User: How can a nanobody grip a site that mixes acidic side chains, which are costly to strip of water, with aromatic rings and strand backbone? The target is an ASCH domain-containing protein.

Target: MFPEEAETKRSKNKPEDTVCQADSNKKSDRKLMIGDKMTPQELWNQYKRVNPNIGDSIDAWQFGAEPDQLAQLVLKGVKTATASAYDLYKVDNEPLPQKDSYDVILDSQNQAICIIQIIKVSVVPFKEVSDEHAFKEGEGDRSLTWWQDSHRKIFTQWFKDAALTFKEDSLIVLEEFRCVYPHLTNKSKNAIMD

Starting nanobody: QVQLVESGGALVQPGGSLRLSCAASGRSISYFDVRWYRQAPGKEREWVAYINKSGDEILYEDSVKGRFTISRDDARNTVYLQMNSLKPEDTAVYYCAARILTPRGIRAYWGQGTQVTVSS

Modelled complex:
Amino acid sequence: MFPEEAETKRSKNKPEDTVCQADSNKKSDRKLMIGDKMTPQELWNQYKRVNPNIGDSIDAWQFGAEPDQLAQLVLKGVKTATASAYDLYKVDNEPLPQKDSYDVILDSQNQAICIIQIIKVSVVPFKEVSDEHAFKEGEGDRSLTWWQDSHRKIFTQWFKDAALTFKEDSLIVLEEFRCVYPHLTNKSKNAIMD
Amino acid sequence: QVQLVESGGALVQPGGSLRLSCAASGRSISYFDVRWYRQAPGKEREWVAYINKSGDEILYEDSVKGRFTISRDDARNTVYLQMNSLKPEDTAVYYCAARILTPRGIRAYWGQGTQVTVSS
């Protein structure tokens, strides 16, 4: 596994940073900087003011592919689901996601973008993942075919890296979630008043 | 769960040296890629140094190259940032962050930071 090699090209990482910064500069001036420059602790503390029961343990992570793009899709409410390979949880000594837990979603620079709440967790064979799940993932053209093609490639490689073989009946952990913080409604209201 | 605690920040005169530590608990740091970041008052957080989990790839931000050295001691579960020839512009809160690949993506952990002040 080589995510840091992708990040070590971050002195050459400027194309992706430039694209994200260009989008922030073009679409939203100072409002989009909240998620781009914030630590997980800072964002968590802001949300805790309106939901004091979330506790002090912060679970923060980036999506494994295109973390900048996918984090923005979550923030915009377009991406409301994700998938991971069940067999890799034991390999990585990671707990399964739990309903009602909260996570901080990060960009490629580990800046906090948003907080999600997990609202549903299920486990199904890869071949049984539905059109509805693929649509909720919000990726590509949101079709099942696109989802299957992209995830088959990713899971095949990750299983190979773990000395496992990915199969069409390999179990997939499906999570549905919602972005609970922040909300981008104030910019729209201000624009209407102008 | 993994906790990161930075230590070693202090007030030092220009030209001085400090060694920062990033100590991990809860899980071995040997599986993590680690970065140091810093944030000066009123400025955005910036990347400073990087070391991968195997220790064979190390990168530095240009303004610290040749002055700062990142290293890891997996047996002590700690990553270090040796800072030499310190300048007033190095004044900042320094944070370490650890990253590991998981089934969901890339998990990141941040410490609470340690203050470094370089002034005469």
């Amino acid at each position: 596994m080589f995510p840091e090699e992708a990040e070590t090209k971050r002195s050459k990482n400027k194309p992706e940073d430039t694209v994200c910064q260009a989008d922030s500069n073009k679409k939203s001036d100072r409002k989009l900087m909240i998620g781009d420059k914030m630590t997980p602790q800072e964002l968590w503390n802001q949300y805790k003011r309106v939901n004091p029961n979330i506790g002090d343990s912060i679970d923060a992570w980036q999506f494994g592919a295109e973390p900048d793009q996918l984090a923005q899709l979550v923030l915009k409410g377009v991406k409301t689901a994700t998938a991971s390979a069940y067999d890799l949880y034991k390999v990585d000594n990671e707990p399964l996601p739990q309903k009602d837990s909260y996570d901080v979603i990060l960009d490629s620079q580990n800046q906090a973008i948003c907080i999600i709440q997990i609202i549903k967790v299920s486990v199904v064979p890869f071949k049984e993942v539905s059109d509805e799940h693929a649509f909720k993932e919000g990726e590509g053209d949101r079709s099942l075919t696109w989802w299957q093609d992209s995830h088959r490639k990713i899971f095949t490689q990750w299983f190979k890296d773990a000395a496992l073989t990915f199969k069409e009946d390999s179990l997939i952990v499906l999570e549905e979630f919602r972005c609970v913080y922040p909300h981008l409604t104030n910019k729209s209201k201000n624009a209407i008043m102008d | 769960q993994v906790q990161l605690v930075e230590s070693g920040g202090a007030l030092v005169q220009p030209g001085g040296s400090l060694r920062l530590s990033c100590a991990a608990s809860g899980r071995s740091i040997s599986y993590f890629d680690v970065r140091w970041y810093r944030q000066a008052p009123g400025k955005e957080r910036e990347w400073v140094a990087y070391i991968n989990k195997s220790g064979d790839e190390i990168l530095y931000e240009d303004s610290v190259k040749g002055r700062f050295t990142i290293s890891r001691d997996d047996a002590r579960n700690t990553v270090y940032l040796q800072m030499n020839s310190l300048k007033p512009e190095d004044t900042a809160v320094y944070y370490c962050a650890a990253r590991i690949l998981t089934p969901r993506g890339i998990r990141a952990y941040w410490g609470q930071g340690t203050q470094v002040t370089v002034s005469s």

Expert: It has to replace lost water with polar partners while fitting against the rings. The starting design mainly uses its CDR3 loop, with salt bridges, packing and backbone hydrogen bonds. All structures and binding outcomes here are computed, not measured. Numbering runs sequentially along each chain, not by an antibody scheme.

User: How does mutating the binder's leucine 101 to tyrosine rate?

Expert: Neutral, most likely. This CDR3 leucine only grazes target Asp92 and Trp158, and tyrosine grazes just Asp92. The pose shifts, and binder Tyr31 gains packing and a hydrogen bond with target Asn93, without net benefit. The starting design remains the incumbent, the best so far.

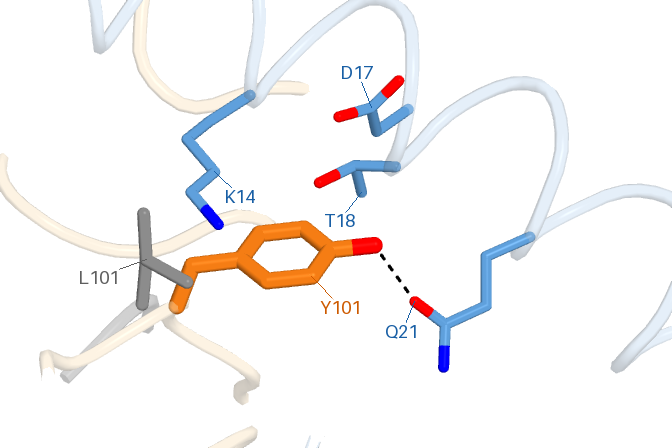
Leucine 101 to tyrosine near target Lys14, Asp17 and Gln21, with the old binder overlaid on the new pose, the old side chain gray, the new orange and target residues blue. The close-ups each come from a single predicted structure, whose polar contacts are dashed; the description keeps to bonds found in a majority of the models.

User: True or false: arginine 104 to valine strengthens binding.

Expert: False; predicted binding gets far weaker. In CDR3, Arg104 lies against target Trp61 and Tyr89 and forms salt bridges with target Asp103 and Glu175. Valine has neither the reach nor the charge, which probably explains why no reliable pose emerges.

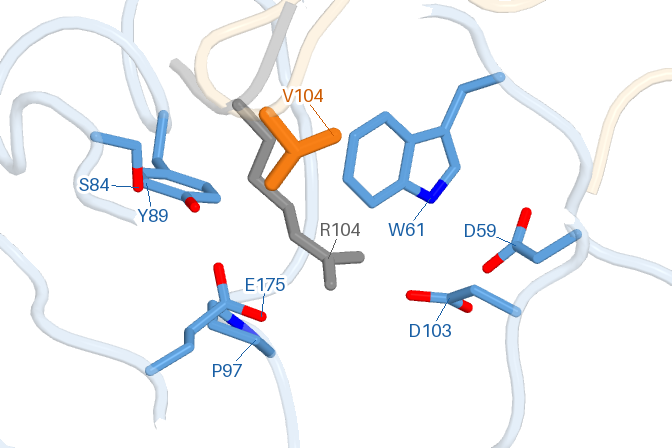
Arginine 104 to valine, with target Trp61, Tyr89, Asp103 and Glu175.

User: After threonine 102 to proline, does binding go down?

Expert: Yes, it is predicted to fall sharply. Thr102 rests against target Glu94, whereas the mutant cannot be placed with confidence. Proline removes a backbone NH and, directly before binder Pro103, may lock CDR3 into an unsuitable shape.

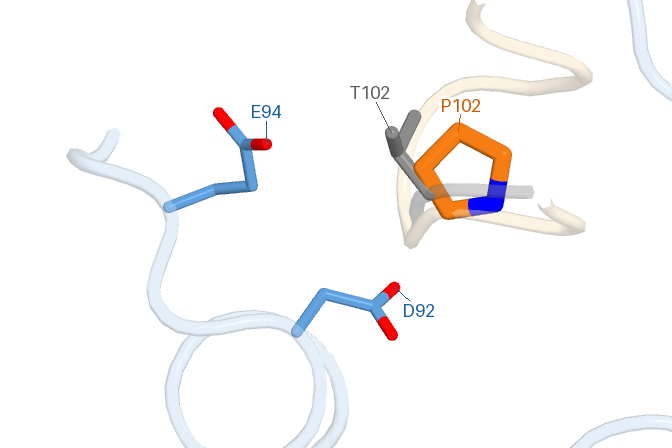
Threonine 102 to proline, beside target Asp92 and Glu94.

User: Choose one label for glycine 105 to tyrosine: beneficial, detrimental or neutral.

Expert: Detrimental, and heavily so in the prediction. This CDR3 glycine skims target Gln62, Phe63 and Gly64, and tyrosine leaves no convincing pose. The ring may lack room, or the loop may need backbone angles that favor glycine.

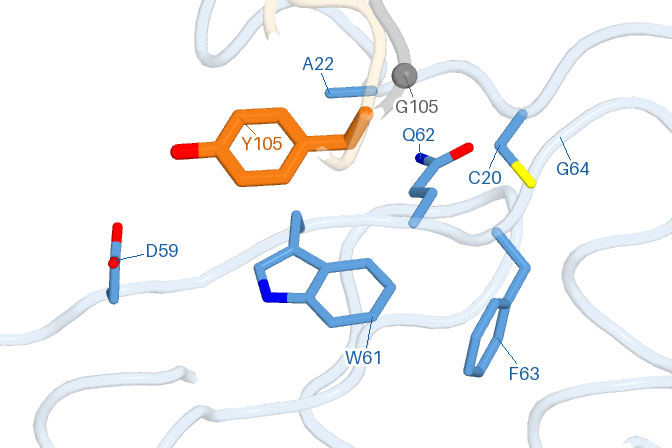
Glycine 105 to tyrosine, with target Gln62, Phe63 and Gly64.

User: Is the isoleucine 106 to asparagine design stronger or weaker than the incumbent?

Expert: Neither; it is modelled about on par. Both residues hold CDR3 to target Gln62 through a backbone hydrogen bond, which needs no particular side chain. In the shifted pose, asparagine also packs against Gln62 and binder Arg27 hydrogen-bonds to the backbone of target Asp92, to no clear advantage.

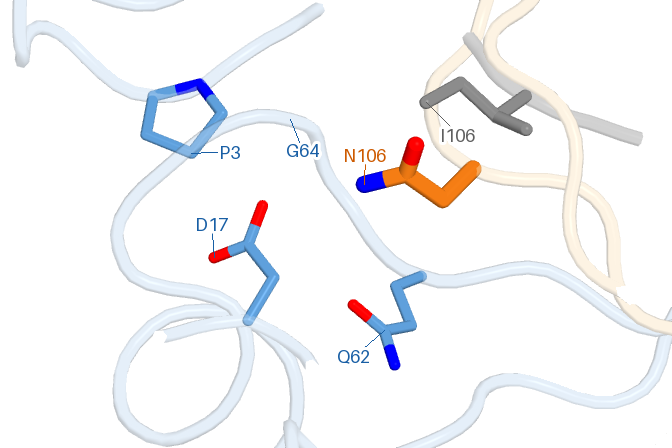
Isoleucine 106 to asparagine, near target Gln62 and Gly64.

User: Is alanine 108 to methionine a gain or a loss?

Expert: Seemingly a wash, as computed. CDR3 loses its backbone hydrogen bond to target Ala60 as the pose moves. Methionine meets target Asn110, which binder Trp110 leaves, while binder Arg104 and Ile106 pick up target Pro97 and Glu7, respectively. These changes may cancel.

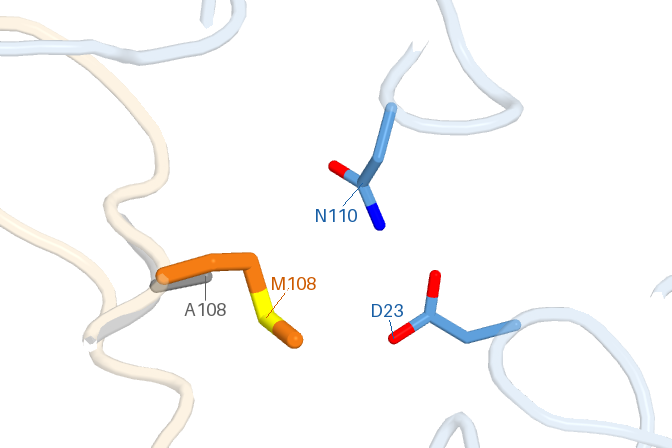
Alanine 108 to methionine near target Asp23 and Asn110, with the old binder overlaid on the new pose.

User: Rate tyrosine 50 to leucine.

Expert: Neutral, by prediction. This CDR2 tyrosine hardly reaches target Thr8, and leucine settles against target Pro15 instead. Neither contact appears to contribute much.

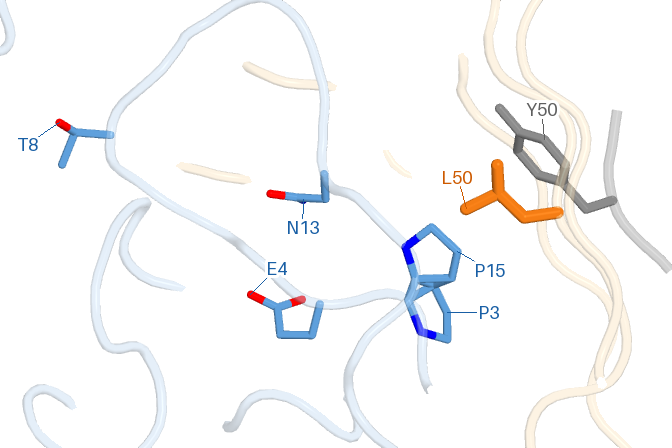
Tyrosine 50 to leucine, with target Thr8 and Pro15.

User: True or false: glutamate 57 to aspartate strengthens binding.

Expert: False; computed binding is essentially unchanged. Glu57 in CDR2 leans on target Thr8. The shorter aspartate has no lasting contact in the shifted pose, suggesting that this packing is dispensable.

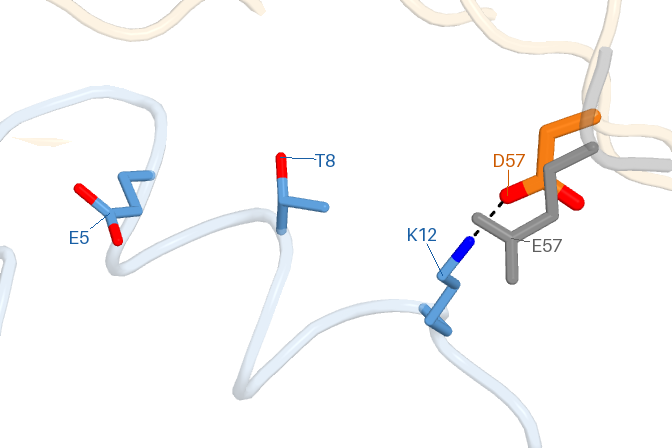
Glutamate 57 to aspartate, with target Glu5, Thr8 and Lys12.

User: Does binding drop with arginine 104 to asparagine?

Expert: Yes, it drops in the prediction, and the pose becomes uncertain. Asparagine is polar but, like valine, short and uncharged. Polarity alone apparently cannot replace arginine's pairing with target Asp103 and Glu175 or its packing against the aromatic rings.

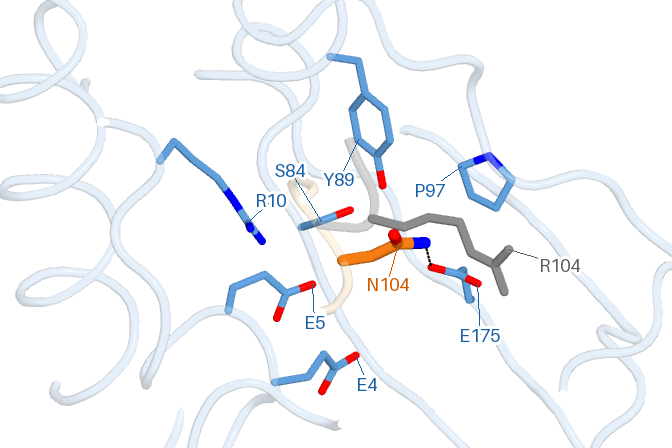
Arginine 104 to asparagine, with target Tyr89, Pro97 and Glu175.

User: Which label fits arginine 107 to lysine: beneficial, detrimental or neutral?

Expert: Neutral, as modelled. Lysine keeps this CDR3 position positive and preserves the salt bridges to target Asp59 and Glu94, although the pose adjusts.

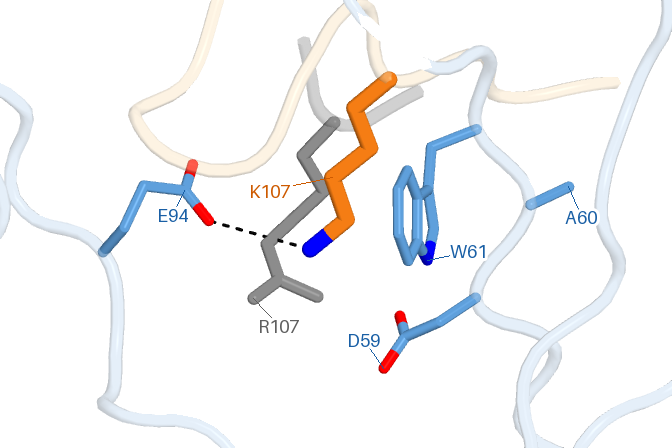
Arginine 107 to lysine, with target Asp59 and Glu94.

User: Is arginine 107 to asparagine stronger or weaker than the incumbent?

Expert: Neither; expected binding is about level. The salt bridges disappear, and asparagine lies against target Trp61 in a shifted pose. That packing may compensate, or the bridges may be worth little once the cost of shedding water is paid.

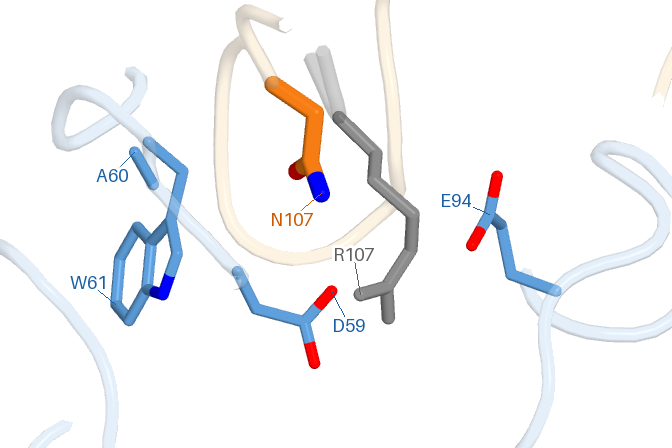
Arginine 107 to asparagine, with target Asp59, Trp61 and Glu94.

User: Is threonine 102 to isoleucine a gain or a loss?

Expert: A predicted gain. The pose shifts, and isoleucine keeps the contact with target Glu94 while also reaching target Trp61. It is beta-branched like threonine, so it plausibly preserves the loop's shape, unlike proline, while offering the ring more nonpolar surface. This design becomes the incumbent.

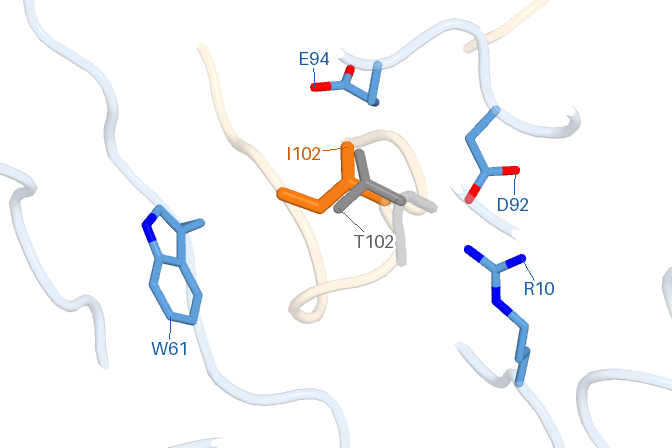
Threonine 102 to isoleucine, with target Trp61 and Glu94.

User: On that incumbent, how does arginine 107 to tyrosine rate?

Expert: Very harmful, most likely. Tyrosine cannot form the salt bridges to target Asp59 and Glu94, and no dependable pose results. Since uncharged asparagine is tolerated, bulk seems a likelier cause than lost charge, although that design has Thr102.

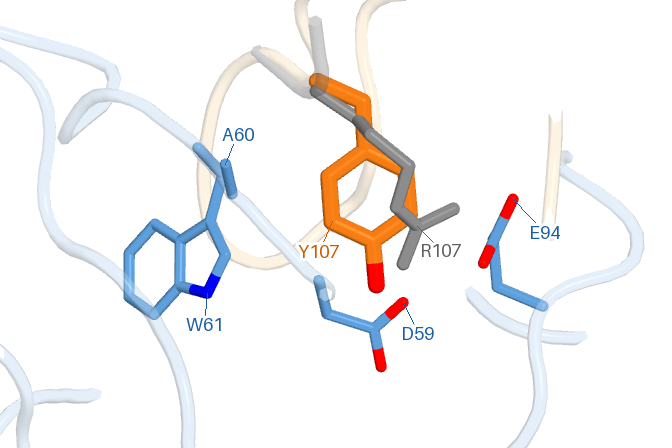
Arginine 107 to tyrosine, with target Asp59, Trp61 and Glu94.

User: True or false: alanine 108 to valine strengthens binding.

Expert: True, predicted binding improves. In the incumbent, Ala108 makes a backbone hydrogen bond with target Ala60 and touches target Asn110. Valine keeps both and adds packing against target Leu106. A compact hydrophobic group seems to fill the space without costing the backbone bond, as the longer methionine does. Val108 joins Ile102 in the incumbent.

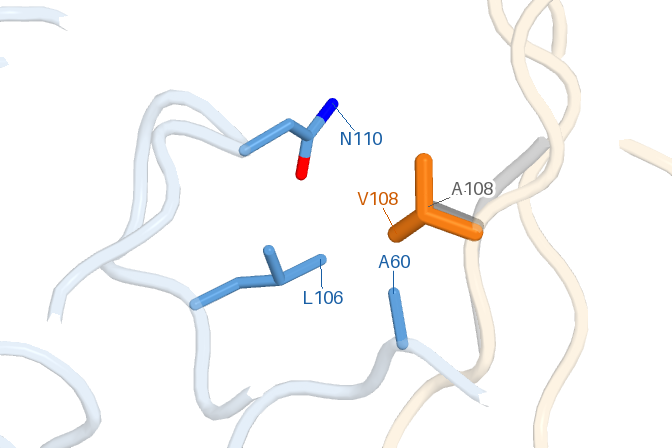
Alanine 108 to valine, with target Ala60, Leu106 and Asn110.

User: After arginine 99 to glutamate, does binding go down?

Expert: No, it is predicted to rise greatly. Arg99 in CDR3 only brushes target Gln62 and Asn110, whereas glutamate hydrogen-bonds to Asn110. The pose shifts, with binder Glu57 no longer packing against target Lys14, nor binder Ile106 against Gln62. A carboxylate is a good acceptor for an amide, though that bond may not explain so large a change. The incumbent now carries Glu99 too.

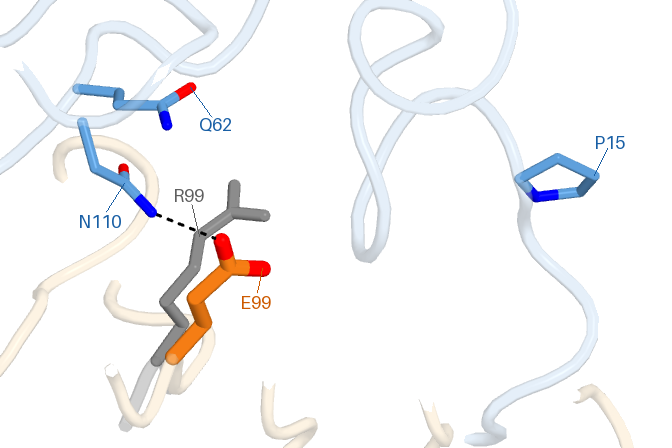
Arginine 99 to glutamate, with target Gln62 and Asn110.

User: Label arginine 27 to serine: beneficial, detrimental or neutral.

Expert: Neutral, by prediction. In the starting design this CDR1 arginine forms a salt bridge with target Glu94, but in the incumbent it merely skirts that residue and target Asp92. Serine makes no steady contact and the pose moves, with apparently little to lose.

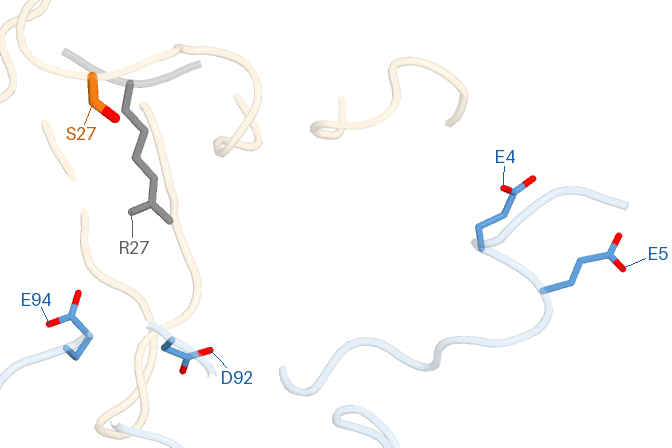
Arginine 27 to serine, with target Asp92 and Glu94.

User: Is isoleucine 106 to arginine stronger or weaker than the incumbent?

Expert: Neither; the two are computed to be about equal. The backbone hydrogen bond to target Gln62 survives a shift in pose, again suggesting that the main chain does the work here.

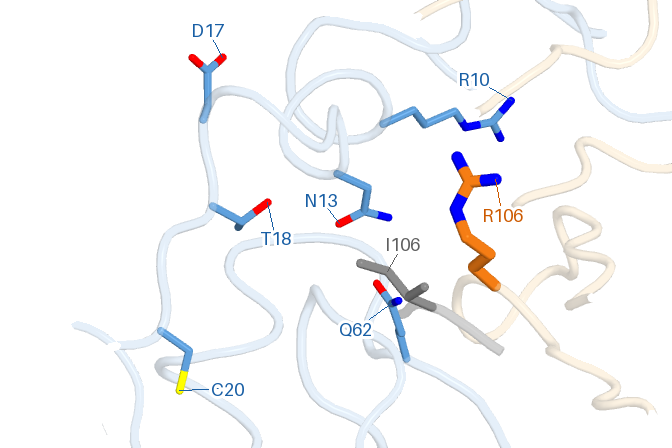
Isoleucine 106 to arginine, with target Asp17, Cys20 and Gln62.

User: Which design is best overall?

Expert: The one combining threonine 102 to isoleucine, alanine 108 to valine and arginine 99 to glutamate. It is predicted to bind far better than the start, with a confidently modelled interface.

Final nanobody: QVQLVESGGALVQPGGSLRLSCAASGRSISYFDVRWYRQAPGKEREWVAYINKSGDEILYEDSVKGRFTISRDDARNTVYLQMNSLKPEDTAVYYCAAEILIPRGIRVYWGQGTQVTVSS

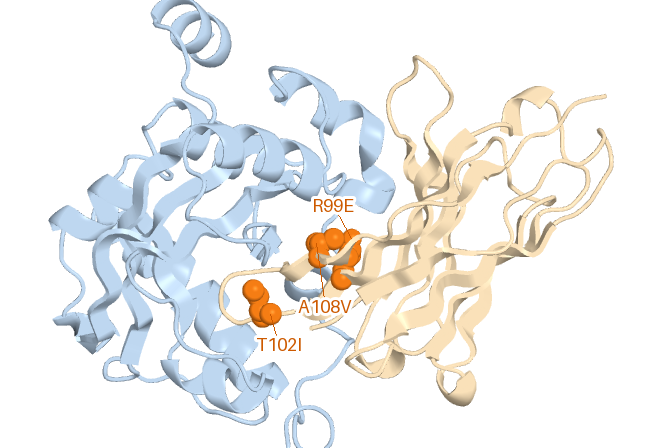
The final complex, with the target pale blue, the binder pale orange and the mutated side chains as orange spheres.

User: What does this target want from a binder?

Expert: The predictions favor a CDR3 anchored by a long, positive side chain at 104, where arginine finally pairs with target Asp103 and Glu175 and lies against target Trp61 and Pro97. Beside it, binder Pro103 nestles against target Leu88, Tyr89, Asp92 and Glu94. Backbone hydrogen bonds tie binder positions 106 and 108 to target Gln62 and Ala60. The framework adds contacts through Tyr37, Glu44, Arg45 and Trp110, though no mutation tests them.

They also favor an acceptor such as glutamate at 99, compact hydrophobic valine at 108 and isoleucine at 102, although its contact with target Trp61 does not persist in the final model. Position 106 accepts varied side chains, and 107 takes arginine, lysine or asparagine. They argue against short, uncharged residues at 104, proline at 102, and tyrosine at 105 or 107.